# Antibody substitutions at the surface of mono-oxygenase ydhR

The target was the bacterial mono-oxygenase ydhR: MSSLKKVFVYTELQFSVPFEDVPWKKINEGIKKQEGFVRKTWLSGLNSGTVGGLYEFNSLESAQKFAWDYFPNEPRAFGVSFQTKLFDGEIVEAASRDMNSPHYD

The starting antibody Fv, numbered sequentially along each chain, was: VH: EVQLVQSGAEVKKPGASVKVSCKASGYTITDYVMHWVRQAPGQGLEWIGYIYPNLGKATYRRKFQGRVTMTADTSTSTVYMELSSLRSEDTAVYYCARTKGMTQSLGYWGQGTLVTVSS VL: DVQVTQSPSSLSASVGDRVTITCRSSQSIKFFFGFDLLSWYLHKPGKAPQLLIYEADTRASGVPDRFSGSGSGTDFTLTISSLQPEDFATYYCQQFENPTLTFGQGTKVEIK

Backbone model:
Amino acid sequence: MSSLKKVFVYTELQFSVPFEDVPWKKINEGIKKQEGFVRKTWLSGLNSGTVGGLYEFNSLESAQKFAWDYFPNEPRAFGVSFQTKLFDGEIVEAASRDMNSPHYD
Amino acid sequence: EVQLVQSGAEVKKPGASVKVSCKASGYTITDYVMHWVRQAPGQGLEWIGYIYPNLGKATYRRKFQGRVTMTADTSTSTVYMELSSLRSEDTAVYYCARTKGMTQSLGYWGQGTLVTVSS
Amino acid sequence: DVQVTQSPSSLSASVGDRVTITCRSSQSIKFFFGFDLLSWYLHKPGKAPQLLIYEADTRASGVPDRFSGSGSGTDFTLTISSLQPEDFATYYCQQFENPTLTFGQGTKVEIK
């Protein structure tokens, strides 16, 4: 059981399409509607053939719904492999602030 | 500039096989999915299947399962579709088509290859 | 499998007319991100098909702004705001539900 108020979700899709051909404007619109969503940094793999993101959510429940229920629908539409990972965003706060992380302002 | 150049017209007898090539230029073929679509005379567009050259993985419409094989040769930037056990109803123009981007919309098309199956 | 039905099968119109073609799918297929996986194509005899609209409402590069797409869920519309002589063609909608790609039966537009 967790009452965390900051949870990160890392995602990757095994999809090598150049980022200029990713419909990120429409994707961003859908992501912004997710309950508990705070912000996302897009990630484009340099040598992994992947596209993904680092997401911040304001609760464990909302992060879990996104990572387990919502996100997997995209790779199903393409038939590609993917991964999602959840991270405790509170226990790392002091370390992250020392590194000037924008997620703790 | 993305270009897809297909092999020339073919005339085949029933029971034979045909292999159509699609040579790609202007992009890296392992980055996108390649579809095959045909149009028989007087008919609409009919999807056959696709290949993802990065993995060499092909997926076929159920109607064609067992008769079609799609392959890719990344060294020559060429995708192939082979259709076996040809029948007269396989007479059609065959197109290769690359996806526009991340979604399965077909943004780039080859010029088409007429395959005629006649006795 | 998703079934896709276009309406009408054919139509005749004059240059300058507003033309509307509809596409109805048997079920709604959306990406995780909430946009529809529906495309529209123009096809003329002897030519390769040409992508006009993708993701239901996004115009492909080089496509004149008289072409627009709209709709969501199961009902989609291609609109040509002012028909031109070069728009005489057969139009197809297309949907993707992994792993299958499905075309509508086509709409032939004849210009008088």

Every structure here was modeled, so take each binding effect as a prediction rather than a measurement.

## The first and second CDR loops

When VH V33W and VL G34S were applied in the first step, binding was predicted to strengthen. In CDR-H1, Val33 had made no lasting contact, whereas the larger tryptophan reached target Phe15 and Val80. In CDR-L1, Gly34 had only grazed target Tyr70, while serine hydrogen-bonded to the backbone of target Lys26. Either could have supplied the gain, and both entered the working design.

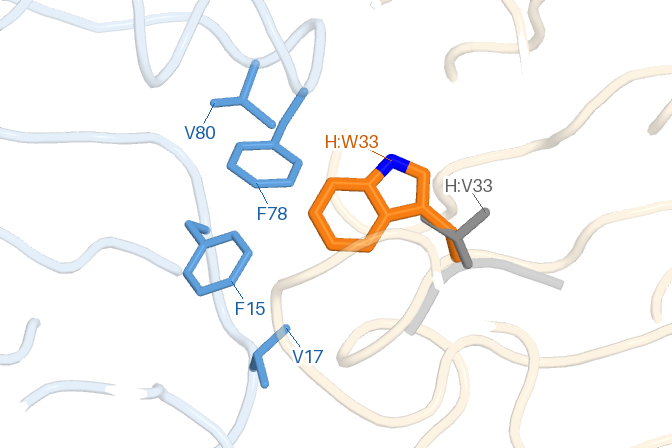
VH V33W is shown with the old side chain gray, the new one orange, and target Phe15, Val17, Phe78 and Val80 blue. Throughout, dashed lines are the polar contacts of just the one model drawn; some don't hold up in repeat predictions, and the text doesn't count them.

Following VH K57R, predicted affinity stayed about level with the working design. This CDR-H2 lysine had brushed target Gly79, and arginine formed a hydrogen bond to that residue's backbone. The bond may only have replaced one to water, and lysine stayed.

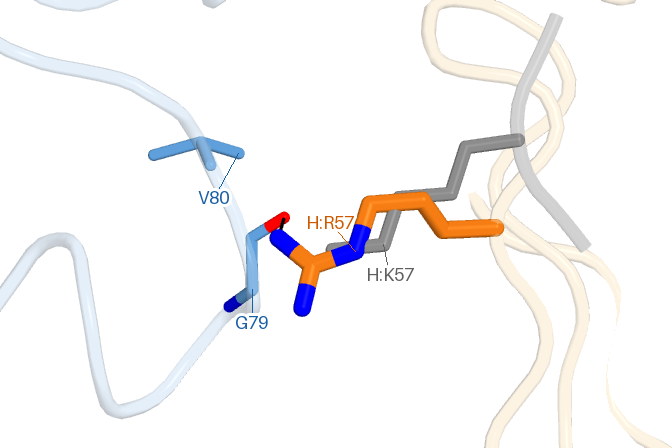
VH K57R is shown beside target Gly79 and Val80.

The computed verdict on VH W33F was essentially unchanged binding. The smaller ring still lay against target Phe15 and traded Val80 for Phe78. Either aromatic side chain apparently suited this hydrophobic patch, and tryptophan was kept.

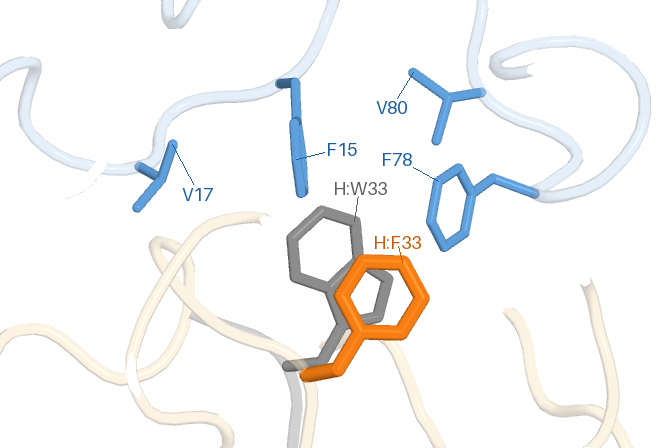
VH W33F appears with target Phe15, Val17, Phe78 and Val80.

The next step tried VH N54L, and modeled binding held steady. In CDR-H2, asparagine's hydrogen bond to target Ser16 gave way to leucine resting against target Phe15. The polar and nonpolar contacts seemed to be of similar value, and asparagine remained.

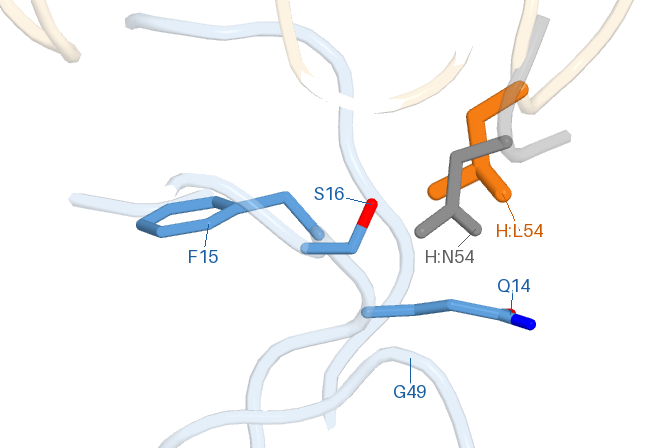
VH N54L is drawn near target Gln14, Phe15 and Ser16.

The variant with VH T30R and VH Y50F was expected to bind about as well as the working design. Thr30 had made a backbone hydrogen bond to target Ser16, while arginine merely skimmed Gln14 and Ser16. Neighboring VH Asp31 picked up a bond to that serine, perhaps compensating. VH position 50 hardly reached target Phe78 with either ring. Neither substitution was kept.

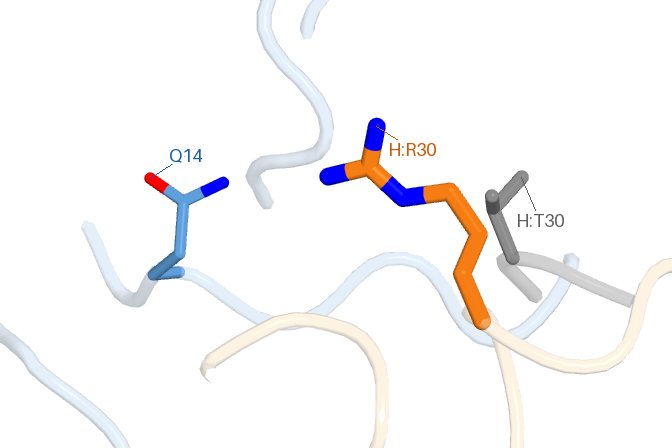
VH T30R is shown with target Gln14.

When VH D31L and VL F32M were applied, predicted binding persisted much as before. Leucine kept aspartate's contact with target Pro18 and added packing and a backbone hydrogen bond at Ser16, although VH Asn54 lost its bond there. Methionine preserved the ring's packing against target Ile27 and Glu74, but lost Tyr70 and the backbone bond to Glu74. Gains and losses may have canceled, and the pair was set aside.

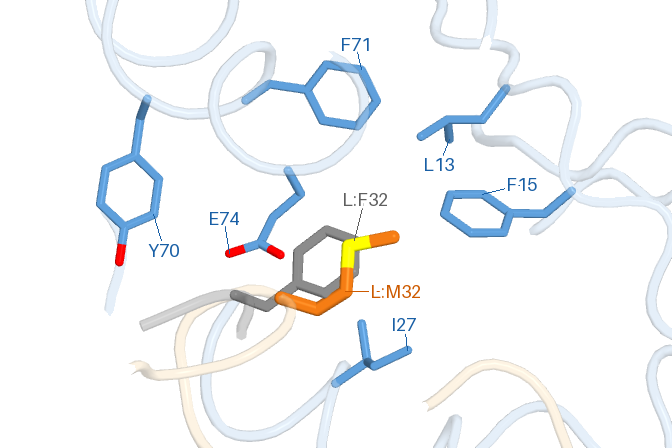
VL F32M appears among target residues including Ile27, Tyr70, Phe71 and Glu74.

## Around target Asp21 and Phe78

Following VH Y32F and VH Q104Y, predicted affinity decreased relative to the working design. Phenylalanine still sat against target Pro18 and Asp21, but lacked the hydroxyl that had hydrogen-bonded to Asp21. In CDR-H3, Tyr104 retained glutamine's packing with target Phe78 and added a bond to its backbone. The missing hydroxyl was a plausible cause, though this step did not isolate it. Both were dropped.

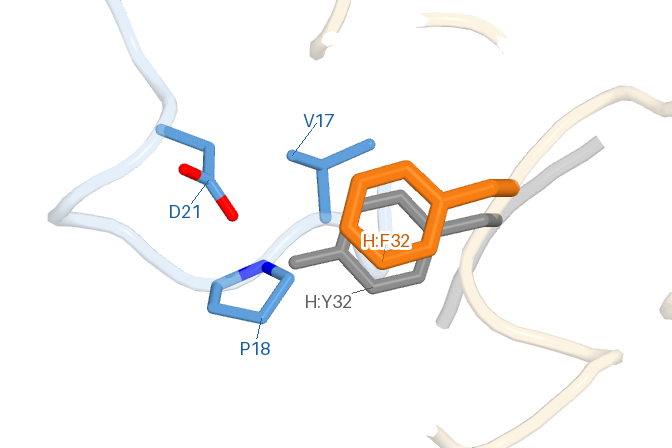
VH Y32F is shown beside target Val17, Pro18 and Asp21.

The modeled verdict on VL F35Q with VL N98Q was reduced binding. In CDR-L1, Gln35 kept the ring's contact with target Lys26 but lost Pro23. In CDR-L3, Asn98 had hydrogen-bonded to the target backbone at Arg76, Ala77 and Gly79. Glutamine, one carbon longer, kept the packing but none of those bonds. Lost hydrogen bonds or added polarity at position 35 could have explained the decline, and neither substitution went forward.

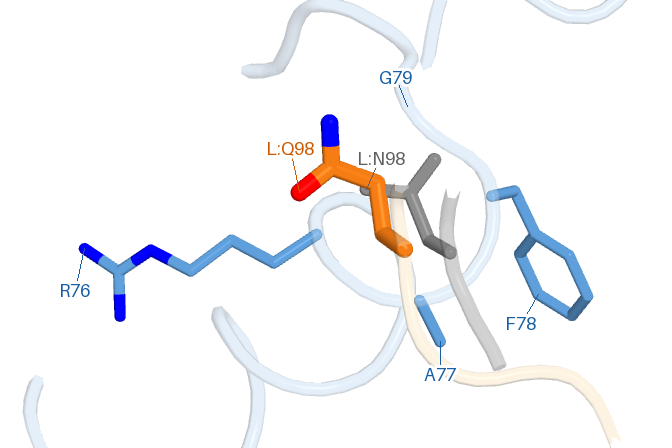
VL N98Q is drawn with target Arg76, Ala77, Phe78 and Gly79.

The next step tried VL P99Q, and modeled binding rose sharply. Proline had made no stable contact, whereas glutamine lay against target Phe78 and Gly79 and formed a main-chain hydrogen bond with the backbone of Ala77. Proline restricts a loop and has no amide hydrogen to donate, so replacing it probably let CDR-L3 fit this stretch better. VL Asn98 gave up some contacts, but VH Tyr50 and Tyr52 gained bonds to the target backbone. The substitution joined the working design.

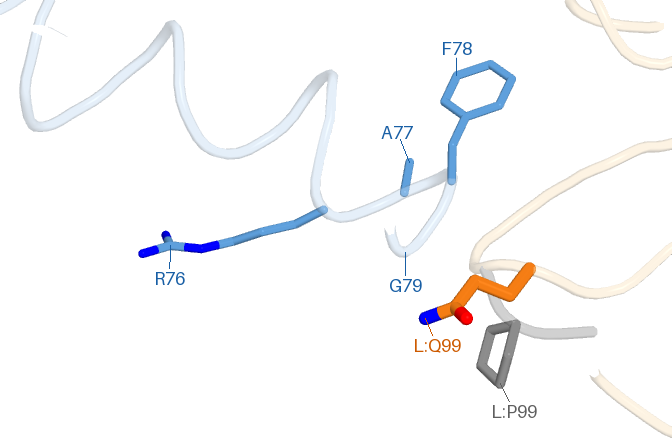
VL P99Q is drawn with target Arg76, Ala77, Phe78 and Gly79.

The variant with VH Y32G and VL F33W was expected to bind far less tightly than the working design. Glycine surrendered tyrosine's packing against target Val17, Pro18 and Asp21, along with the Asp21 hydrogen bond. Tryptophan extended VL position 33 beyond target Gln34 and Tyr70 to Gly30, Ile31, Phe66 and Phe71. Losing the tyrosine seemed the likelier cause, although the bulkier ring might also have fitted poorly. The pair was discarded.

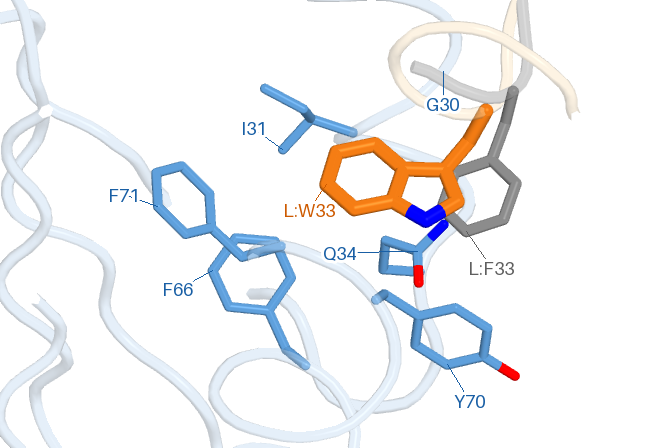
VL F33W appears among target Gly30, Ile31, Gln34, Phe66, Tyr70 and Phe71.

When VH K100F was applied, binding was predicted to weaken. This CDR-H3 lysine only just reached target Asp21 in the working design, though the two had formed a salt bridge in the starting design. Phenylalanine found no steady partner, and VH Tyr32 lost its packing against Asp21. A positive charge near that carboxylate probably helped, and lysine stayed.

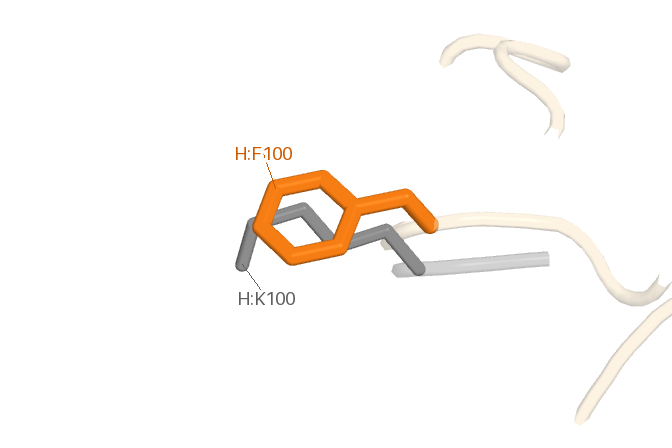
VH K100F is shown with no target residue close enough to draw.

## Target Lys26 and the hydrophobic patches

Following VL F35V, predicted affinity increased over the working design. Phenylalanine had touched target Pro23, Lys26 and Ile27, while valine touched only Lys26. Elsewhere, however, VL Phe31 reached target Phe15, VL Phe32 regained a backbone bond to target Tyr70, and VH Asn54 bonded to target Gln14. The smaller side chain may have let its CDR-L1 neighbors settle more closely. Valine was carried forward.

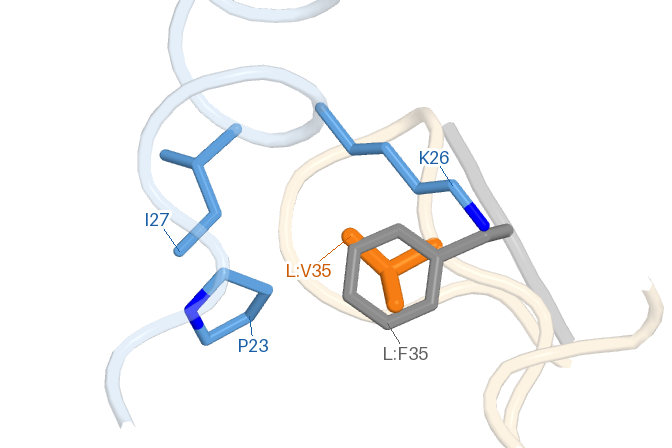
VL F35V is shown beside target Pro23, Lys26 and Ile27.

The computed verdict on VH Y50N was roughly unchanged binding. Tyrosine had hydrogen-bonded to the backbone of target Phe78, and the shorter asparagine made no persistent contact. VH Trp33 gained packing with target Val80, possibly offsetting the loss. Tyrosine stayed, although its bond appeared dispensable.

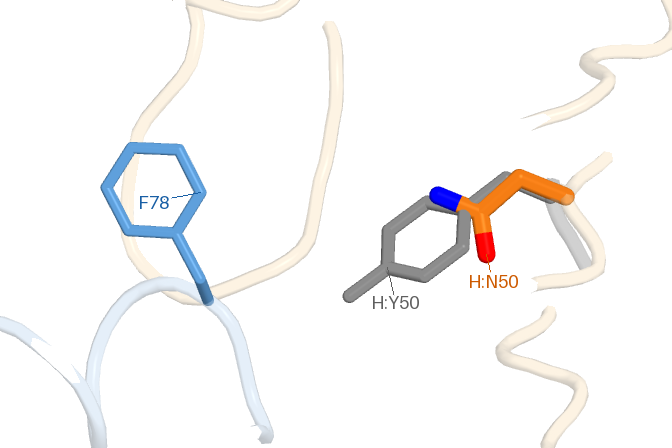
VH Y50N appears with target Phe78.

The next step tried VH M102F, and modeled binding dropped. This CDR-H3 methionine had nestled among target Phe15, Val17, Val22 and Pro23. Phenylalanine kept them all and added Ile27, so these contacts did not explain the decline. A flexible chain perhaps fitted better than a rigid ring, and methionine was retained.

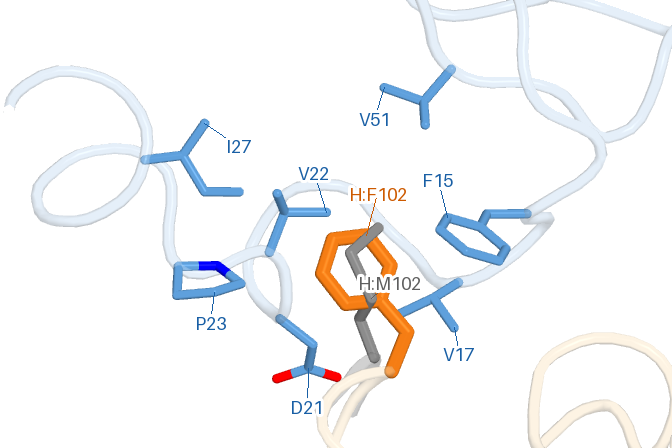
VH M102F is drawn among target residues including Phe15, Val17, Val22, Pro23 and Ile27.

The variant with VL F32M and VL F96W was expected to bind about as well as the working design. Methionine exchanged packing against target Tyr70 and Phe71 for Ile31, while keeping Ile27, Glu74 and the backbone hydrogen bonds. In CDR-L3, tryptophan leaned on target Phe78 as phenylalanine had. Both positions seemed to tolerate another large hydrophobic residue, and neither substitution was adopted.

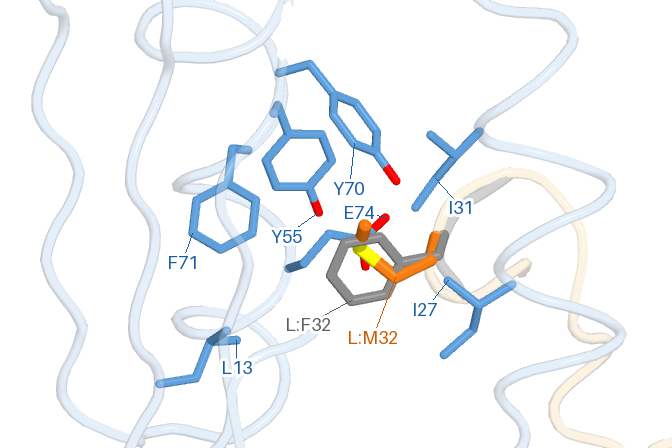
VL F32M appears near target residues including Ile27, Ile31, Tyr70, Phe71 and Glu74.

## The whole interface

The best design overall carried VH V33W with VL G34S, F35V and P99Q, and was predicted to bind far better than the start, with a confidently modeled interface. Its sequence was: VH: EVQLVQSGAEVKKPGASVKVSCKASGYTITDYWMHWVRQAPGQGLEWIGYIYPNLGKATYRRKFQGRVTMTADTSTSTVYMELSSLRSEDTAVYYCARTKGMTQSLGYWGQGTLVTVSS VL: DVQVTQSPSSLSASVGDRVTITCRSSQSIKFFFSVDLLSWYLHKPGKAPQLLIYEADTRASGVPDRFSGSGSGTDFTLTISSLQPEDFATYYCQQFENQTLTFGQGTKVEIK

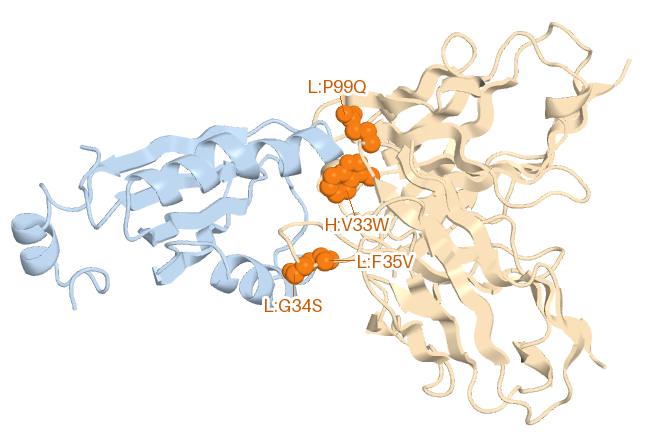
The final complex is shown with the target pale blue, the binder pale orange, and side chains that differ from the start as orange spheres.

So what did this target want? In VL, the predictions most strongly favored glutamine over proline at position 99, beside target Ala77 to Gly79. They also favored large hydrophobic residues at VL 31 to 33 against the target's helices, followed by a compact valine at 35. Serine at VL 34 and an aromatic ring at VH 33, facing target Phe15, were favored as a pair.

In VH, the predictions favored flexible Met102 against the hydrophobic patch, with Lys100 and probably Tyr32 beside target Asp21. VH positions 50, 54 and 57 tolerated the alternatives tried. The models argued against phenylalanine at VH 100 or 102 and, less certainly, against trimming VH Tyr32 or placing glutamines at VL 35 and 98. A side chain that touched more of the target did not reliably improve predicted binding, so the fit of the surrounding loop deserved equal attention.